User: The target is the Fe(2+)-requiring acireductone dioxygenase from Paenibacillus, and the starting design is a 64-residue minibinder.

Target: MAKLRIRGTAEPVEGSAIGIFLEEQGVYYERWEGNHTPFAYDDRLLLTEEEKAELLRIYEHRIADFAKRRGYKQWDIVILSDQTPDMLQKFGSLHYHLDDEVRIVLGGGGVFTIKREDGTGYFELTAVAGDVVVVPARRPHAFRLAEQPQFIVVRLFEGEASSVTYKADDPSFHVN

Starting binder: GPLTEKELARKAYDAYFEAMEEGRRFYRPGGMTRDEKRDIIKDYQDDHDITFTEDDIEIVIKYL

Co-folded model of the target and the binder:
């Protein structure tokens, strides 16, 4: 289950309030029950094309149905960990995309720090296995690993330019 | 000295992400063709001033 914390508050957002808050922020969220990955947080941190394809085949019907509902055209699978330090550093900086950032979490955990829709601050959304998260187009955000040593994720794309990263500059933003 | 398979796999991931961030490649069902993979590798080599051996390229392809 995803966890949510509004920066500057003492207590996390809990229960049904999480979904209400995310809807207010334009962040799409759903949870897939029974979403288990065969990969643990062990030394298996990089996958061959064949291993990624096999993992995607397990979830293909659910991914394709979700993509059709939302208008996403392509997808891949990646693992982020301490074996991908350049990617972690890049995504850890405040940035945005021109299209939705769409993530289906298969394993591990990640924290999305997302600028509030009204511009008044940030919230942190911790996503774990089974969580489906959409950060809307043009929303400044940053990413870091959660408690888990890796983040195994399906990324979905609206088109060829979906993954292009633009630097965002906000003096009020701080990492962690 | 010679690059290990783990080091080459890491470089494949970097090359893939760089291509995706520049809007040059998208993963799709069925994966990329070998020619598409070689294009990604060539761009990475040029951008990072690296020359892979043919044996290294075969390993990098395995992770793209």
């Amino acid at each position: 289950m995803a966890k949510l914390r509004i920066r500057g508050t003492a207590e996390p957002v809990e229960g049904s309030a999480i979904g209400i808050f995310l809807e207010e922020q334009g962040v799409y969220y759903e949870r897939w029950e029974g979403n288990h990955t065969p990969f643990a947080y062990d030394d298996r941190l990089l996958l061959t094309e064949e291993e990624k394809a096999e993992l995607l085949r397990i979830y293909e019907h659910r991914i394709a149905d979700f993509a059709k509902r939302r208008g996403y055209k392509q997808w891949d699978i990646v693992i982020l960990s301490d074996q991908t330090p350049d990617m972690l550093q890049k995504f850890g900086s405040l940035h945005y995309h021109l299209d939705d950032e769409v993530r289906i979490v298969l394993g591990g955990g990640g924290v999305f720090t997302i600028k509030r829709e009204d511009g008044t601050g940030y919230f942190e959304l911790t996503a774990v296995a089974g969580d489906v998260v959409v950060v809307p187009a043009r929303r400044p955000h940053a990413f870091r690993l959660a408690e888990q040593p890796q983040f195994i994720v399906v990324r979905l794309f609206e088109g060829e330019a979906s993954s292009v990263t633009y630097k965002a500059d906000d003096p009020s933003f701080h990492v962690n | 000295g010679p690059l290990t398979e783990k080091e080459l796999a890491r470089k494949a991931y970097d090359a893939y992400f760089e291509a995706m961030e520049e809007g040059r490649r998208f993963y799709r069902p069925g994966g990329m063709t070998r020619d598409e993979k070689r294009d990604i590798i060539k761009d990475y080599q040029d951008d990072h001033d690296i020359t892979f051996t043919e044996d290294d390229i075969e390993i990098v392809i395995k992770y793209l």

How does the binder sit?

Advisor: Every structure and binding outcome here is computed, not measured. Along binder helix 1, Ala9 and Tyr13 rest on target Leu46, while Arg10 and Tyr16 hydrogen-bond to target Gln83 and Asp76, respectively. Binder Asp14 lies near target Asp86, Phe17 meets a largely hydrophobic patch around target Met87, and Glu21 forms a salt bridge with target Lys90.

In the binder's loop, Phe26 and Tyr27 cover target Phe157 and Trp75. Helix 2 pairs Lys37 with target Glu49, and helix 3 sets Lys62 and Tyr63 against target Thr48.

User: What are the binder mutations Tyr16Phe, Phe17Ala, Phe26Ile and Lys37Tyr likely to do to binding?

Advisor: Likely diminish it greatly. No reliable pose emerges. The variant removes the hydroxyl facing target Asp76, the ring on target Met87 and the charge paired with target Glu49, any of which could matter.

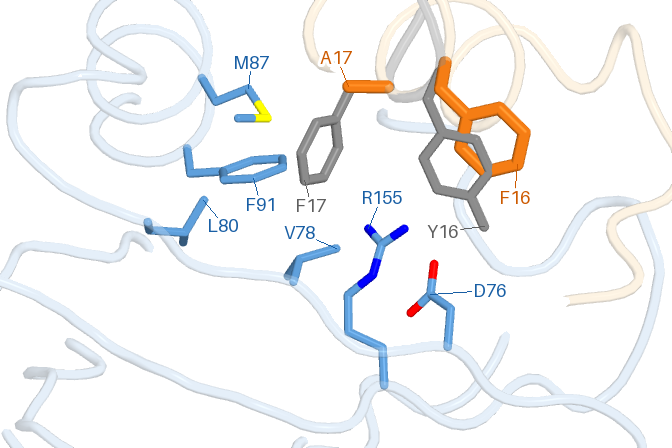
Phe17Ala and Tyr16Phe are overlaid on the earlier pose near target Asp76, Met87 and Phe91, with old side chains gray, new ones orange and target residues blue. Throughout, dashed lines are the polar contacts of just the one model drawn; some don't hold up in repeat predictions, and the text doesn't count them.

User: Do Phe17Gly, Met32Arg and Tyr63Arg weaken or strengthen the grip?

Advisor: They are predicted to weaken it sharply, leaving the binder's placement uncertain. Binder Met32 has no steady target contact, so losing the two aromatic rings is the likelier cause. Glycine also tends to destabilize helices.

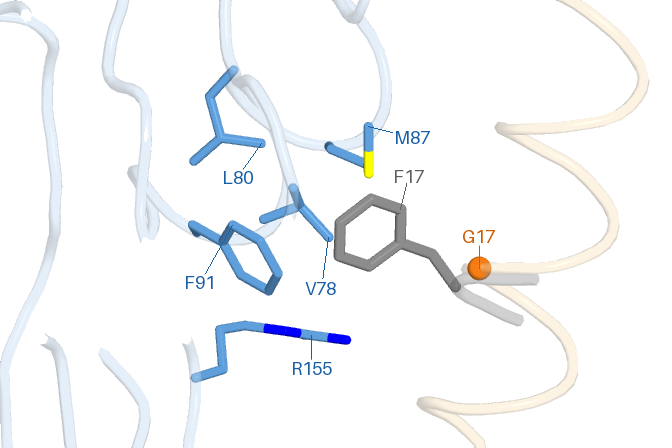
Phe17Gly is overlaid on the earlier pose beside target Val78, Met87 and Phe91.

User: Do Asp14Ser, Tyr16Arg and Leu64Ala reduce binding?

Advisor: No, predicted binding increases greatly, and this becomes the current lead. Ser14 removes a negative charge beside target Asp86. Arg16 trades the hydrogen bond to target Asp76 for a salt bridge with Glu49, despite the target's nearby Lys52. Position 64 only grazes target Glu49 either way.

The pose shifts, taking binder Phe17 off target Val78 and Phe91 and onto Asp86 and Lys90. Better charge matching plausibly helps, though no mutation is isolated.

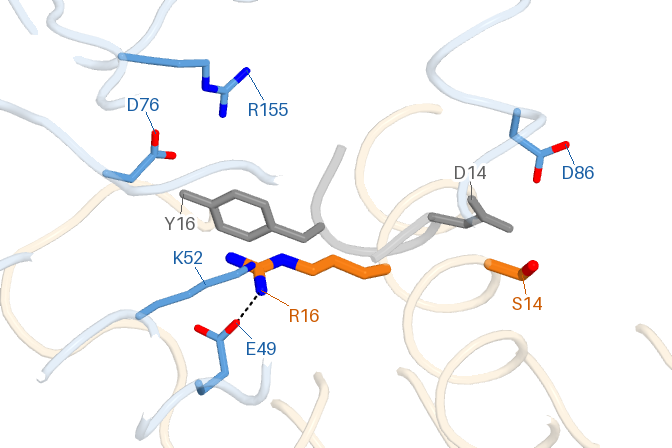
Tyr16Arg and Asp14Ser appear with target Glu49, Lys52, Asp76 and Asp86.

User: Does Lys6Glu leave affinity intact?

Advisor: Predicted affinity actually increases, making this the current lead. Lys6 brushes target Leu46 and Gln83, while Glu6 has no steady contact, so the contacts don't explain the gain.

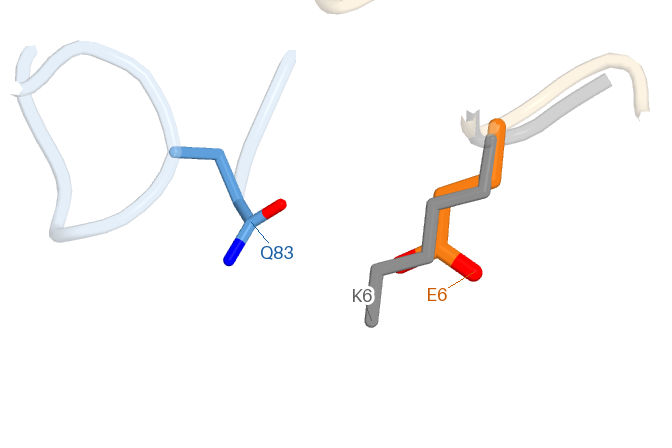
Lys6Glu is shown with target Gln83.

User: Were the binder to carry Arg16Tyr, Glu22Asn, Tyr27Phe and Lys42Arg, how would it fare?

Advisor: Likely worse than the current lead. Arg16, only skimming target Glu49 in this lead, gives way to a tyrosine with no steady partner. The ring at 27 moves from target Glu160 to Asp76 and Phe157, while positions 22 and 42 stay off the interface. Losing positive charge near target Glu49 may contribute.

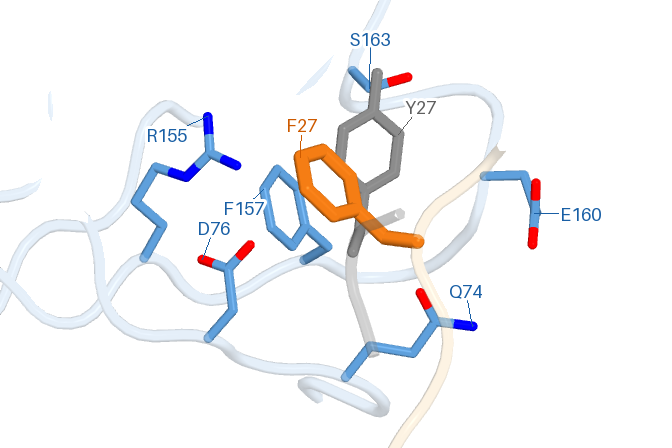
Tyr27Phe appears among target Asp76, Phe157 and Glu160.

User: Does Phe17Trp make the binder stickier?

Advisor: No, it is predicted to be less sticky. Both rings touch target Asp86, Met87 and Lys90, so the partners offer no explanation. Perhaps the bulkier indole fits less comfortably.

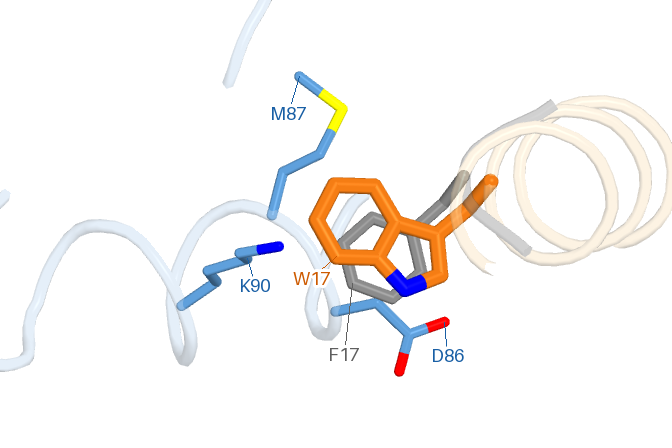
Phe17Trp is shown against target Asp86, Met87 and Lys90.

User: What are Ala9Leu, Arg10Thr and Tyr63Asn likely to do to binding?

Advisor: Likely diminish it. Leu9 gains packing along target Leu46 to Thr48, but Thr10 loses the hydrogen bond to target Gln83. Asn63 leaves target Leu47 and bonds to the backbone of Glu49, while binder Lys62 loses its own bond there. The losses apparently outweigh the gains.

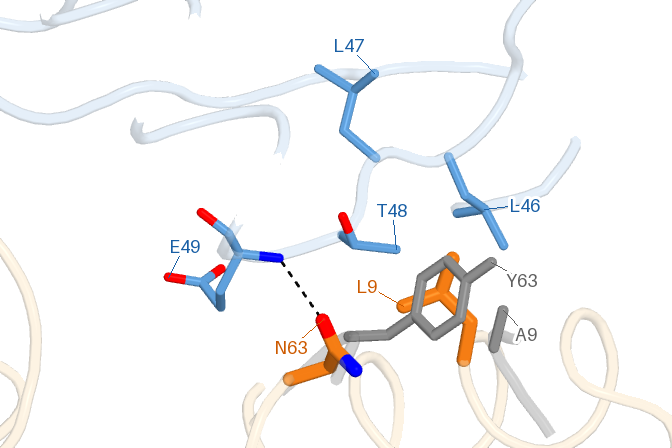
Tyr63Asn and Ala9Leu appear along target Leu46, Leu47, Thr48 and Glu49.

User: Do Arg10Met, Arg16His and Lys62Leu loosen or tighten the grip?

Advisor: They loosen the modelled grip considerably, and the pose shifts. Met10 lies against target Gln83 and Pro85 without arginine's hydrogen bond, and His16 loses touch with target Glu49. Leu62 preserves lysine's contacts, which casts suspicion on the other two mutations.

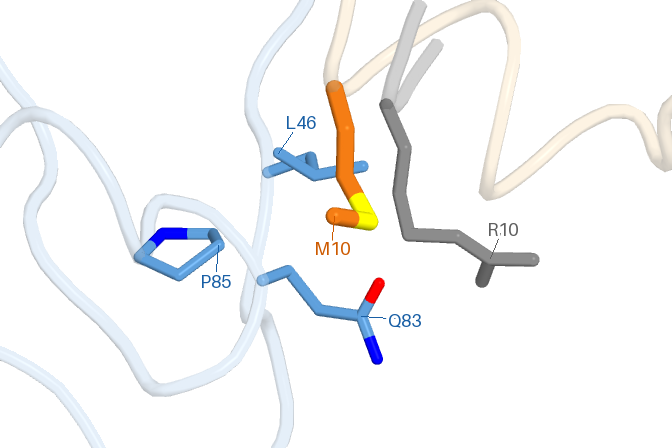
Arg10Met is shown with target Leu46, Gln83 and Pro85.

User: Does Arg25Lys reduce binding?

Advisor: No, predicted binding holds, and the current lead keeps Arg25. Both side chains are positive and only graze the target around Glu160, which may be why the swap matters little.

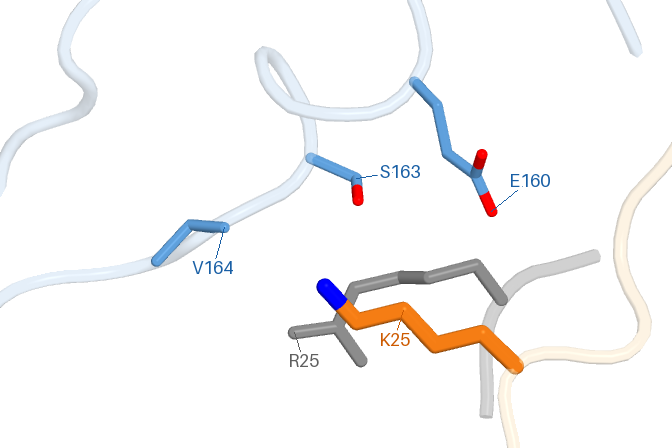
Arg25Lys appears near target Glu160, Ser163 and Val164.

User: Do Arg16Lys, Arg25Lys, Phe26Tyr and Tyr63Arg leave affinity intact?

Advisor: No, computed affinity drops steeply, with no dependable pose. Arg25Lys is neutral alone, and Phe26 has no steady contact in the current lead. Tyr63Arg is a plausible culprit, replacing a ring on target Leu47 and Thr48 with a flexible, charged chain.

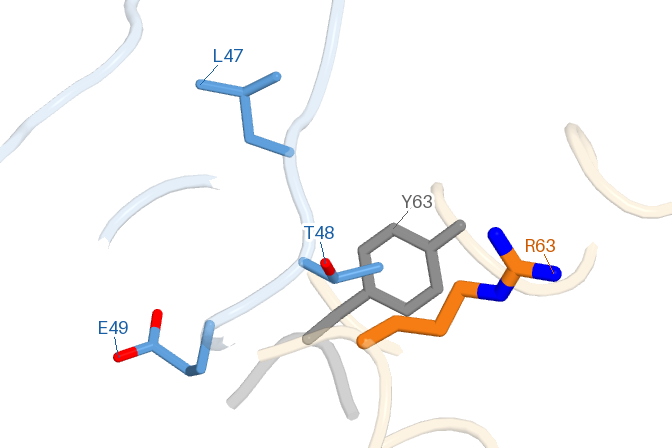
Tyr63Arg is overlaid on the earlier pose beside target Leu47, Thr48 and Glu49.

User: How would a variant with Ala9Ile, Arg10Lys and Tyr27Phe fare?

Advisor: Likely far worse than the current lead. It has no trustworthy pose to explain why. Branched isoleucine suits a helix less well than alanine, and lysine may not reproduce arginine's bond to target Gln83.

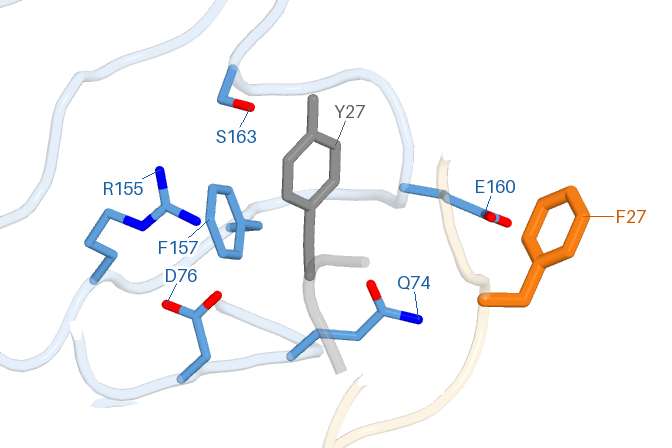
Tyr27Phe is overlaid on the earlier pose near target Asp76, Phe157 and Glu160.

User: Do Tyr13Leu, Phe17Glu and Tyr27Ser make the binder stickier?

Advisor: No, much less sticky in the prediction. Leu13 keeps target Thr84 but loses Leu46, Ile79 and the bond to Leu47's backbone. Ser27 lets go of target Glu160. In the shifted pose, Glu17 forms salt bridges with target Lys90 and Arg155, but these seem unable to make up for three lost rings.

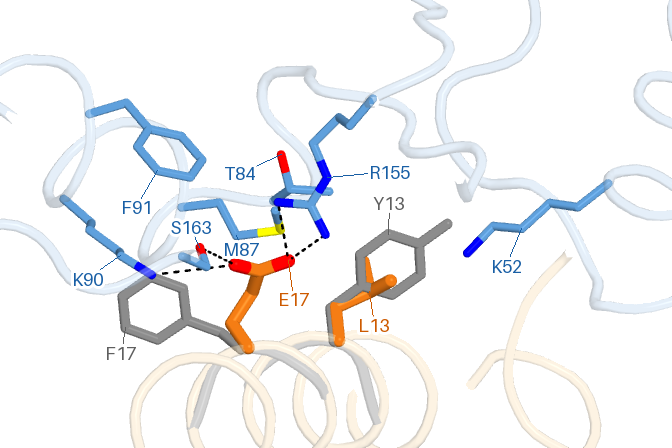
Phe17Glu and Tyr13Leu appear with target Thr84, Met87, Lys90 and Arg155, the old binder overlaid on the new pose.

User: What's Lys62Tyr likely to do to binding?

Advisor: Likely diminish it severely, leaving the pose unresolved. Lys62 rests on target Thr48 and bonds backbone to backbone with target Glu49. Tyrosine could make that bond in principle, so its bulk or the lost charge may be responsible.

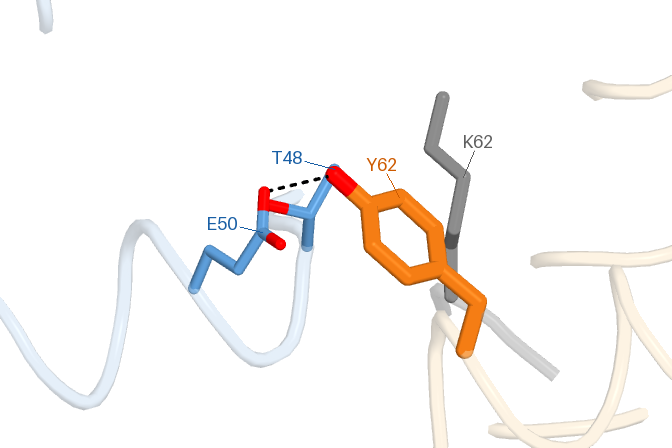
Lys62Tyr is shown with target Thr48 and Glu50.

User: Do Phe26Lys, Tyr27Trp, Asp46Glu and Val60Ile weaken or strengthen the grip?

Advisor: They are predicted to strengthen it, and this becomes the current lead. Where Tyr27 leans on target Glu160, Trp27 covers target Gln74, Asp76 and Phe157 and hydrogen-bonds to Asp76. Binder Pro29 also reaches target Gln74. The other mutated positions make no steady target contact, so tryptophan's broad ring and NH donor are the likeliest explanation, though untested alone.

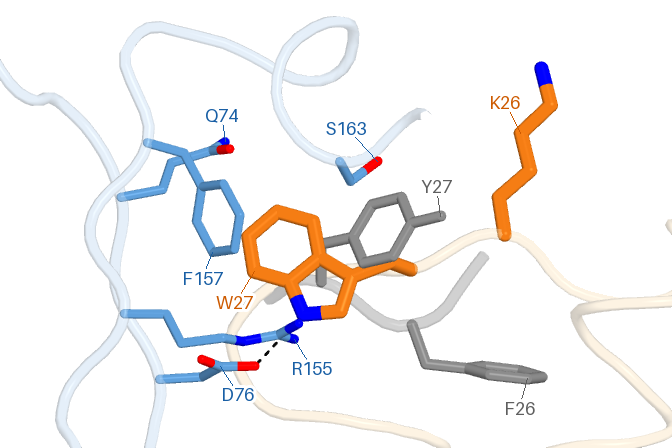
Tyr27Trp and Phe26Lys appear with target Gln74, Asp76 and Phe157, the old binder overlaid on the new pose.

User: Do Tyr13Leu, Phe17Asp, Trp27Tyr and Arg34Glu reduce binding?

Advisor: Yes, predicted binding falls drastically, and no clear pose forms. Three interface rings are removed or shrunk, and Asp17 could repel target Asp86. Binder Arg34 has no steady target contact to lose.

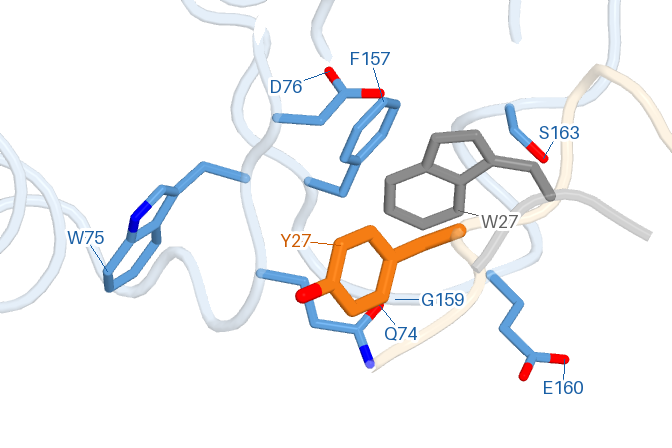
Trp27Tyr is overlaid on the earlier pose near target Gln74, Asp76 and Phe157.

User: Do Arg10Met, Arg16Gly and Ala64Ile leave affinity intact?

Advisor: No, expected affinity drops. Met10 touches target Leu46 and Gln83 but loses the hydrogen bond, and Gly16 forfeits the current lead's salt bridge to target Glu49. Position 64 stays marginal. Binder Glu6 picks up a bond to target Gln83, apparently too little to compensate.

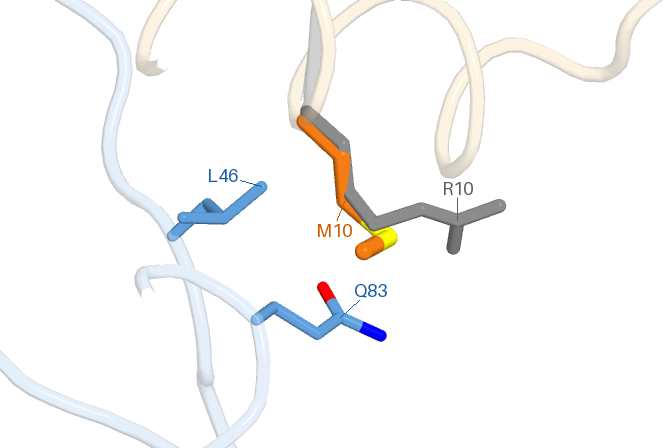
Arg10Met is shown beside target Leu46 and Gln83.

User: Were the binder to carry Ser14Val, Glu21Lys and Lys62Asn, how would it compare?

Advisor: Likely far worse than the current lead, with no convincing placement. Glu21Lys could turn the salt bridge with target Lys90 into repulsion, Asn62 may disturb packing on target Thr48, and Val14 puts a nonpolar group near target Asp86.

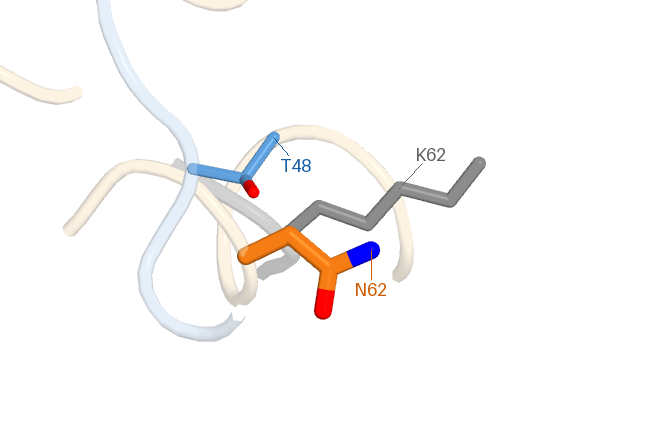
Lys62Asn appears with target Thr48.

User: Do Arg10Val, Glu21Met and Tyr63Phe make the binder stickier?

Advisor: No, it is modelled as far less sticky, with an uncertain pose. The side chains that bond to target Gln83 and Lys90 both become nonpolar, a plausible cause. Phe63 keeps its ring, and the cost of its missing hydroxyl can't be separated out.

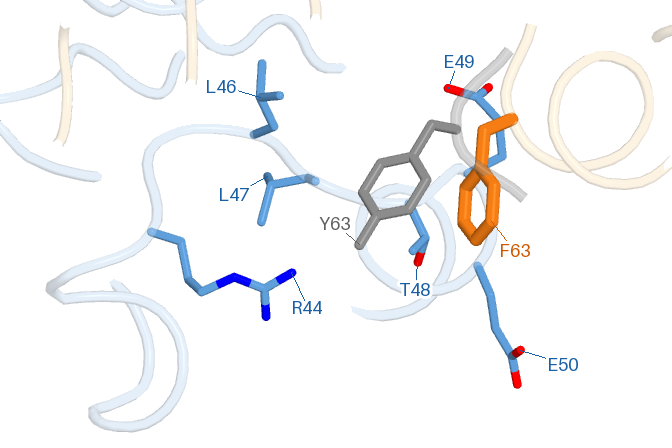
Tyr63Phe is overlaid on the earlier pose beside target Leu47, Thr48 and Glu49.

User: Which design is best overall?

Advisor: The current lead, which is predicted to bind far better than the start. It carries Lys6Glu, Asp14Ser, Tyr16Arg, Phe26Lys, Tyr27Trp, Asp46Glu, Val60Ile and Leu64Ala.

Final binder: GPLTEEELARKAYSARFEAMEEGRRKWRPGGMTRDEKRDIIKDYQEDHDITFTEDDIEIIIKYA

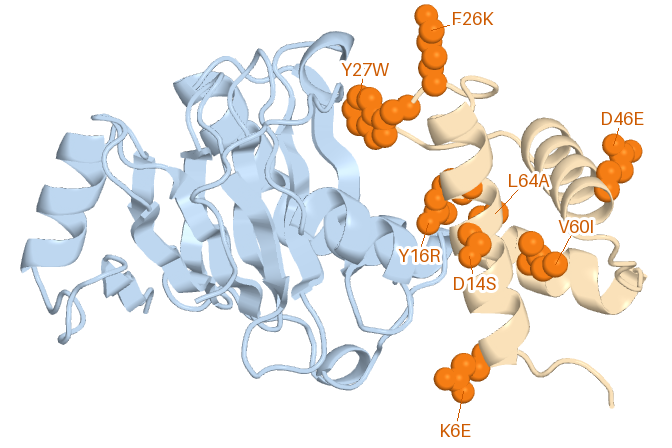
The final complex shows the target in pale blue and the binder in pale orange, with side chains that differ from the start as orange spheres.

User: What does this target want from a binder?

Advisor: The predictions favor aromatic side chains spread across the site: Tyr13 on target Leu46, Ile79 and Thr84; Phe17 on target Met87; Trp27 on target Gln74, Asp76 and Phe157; and Tyr63 on target Leu47 and Thr48. Around them, they favor matched polar partners: Arg10 for target Gln83, Arg16 for target Glu49, Glu21 for target Lys90, and a small neutral residue at 14 beside target Asp86. Lys62 suits the spot along target Thr48, and glutamate beats lysine at binder position 6 for unclear reasons.

Single mutations argue against tryptophan at binder position 17 and tyrosine at 62. Less directly, combined mutations argue against replacing the interface rings with small or charged residues, and against removing or reversing the charges at binder positions 10, 16 and 21.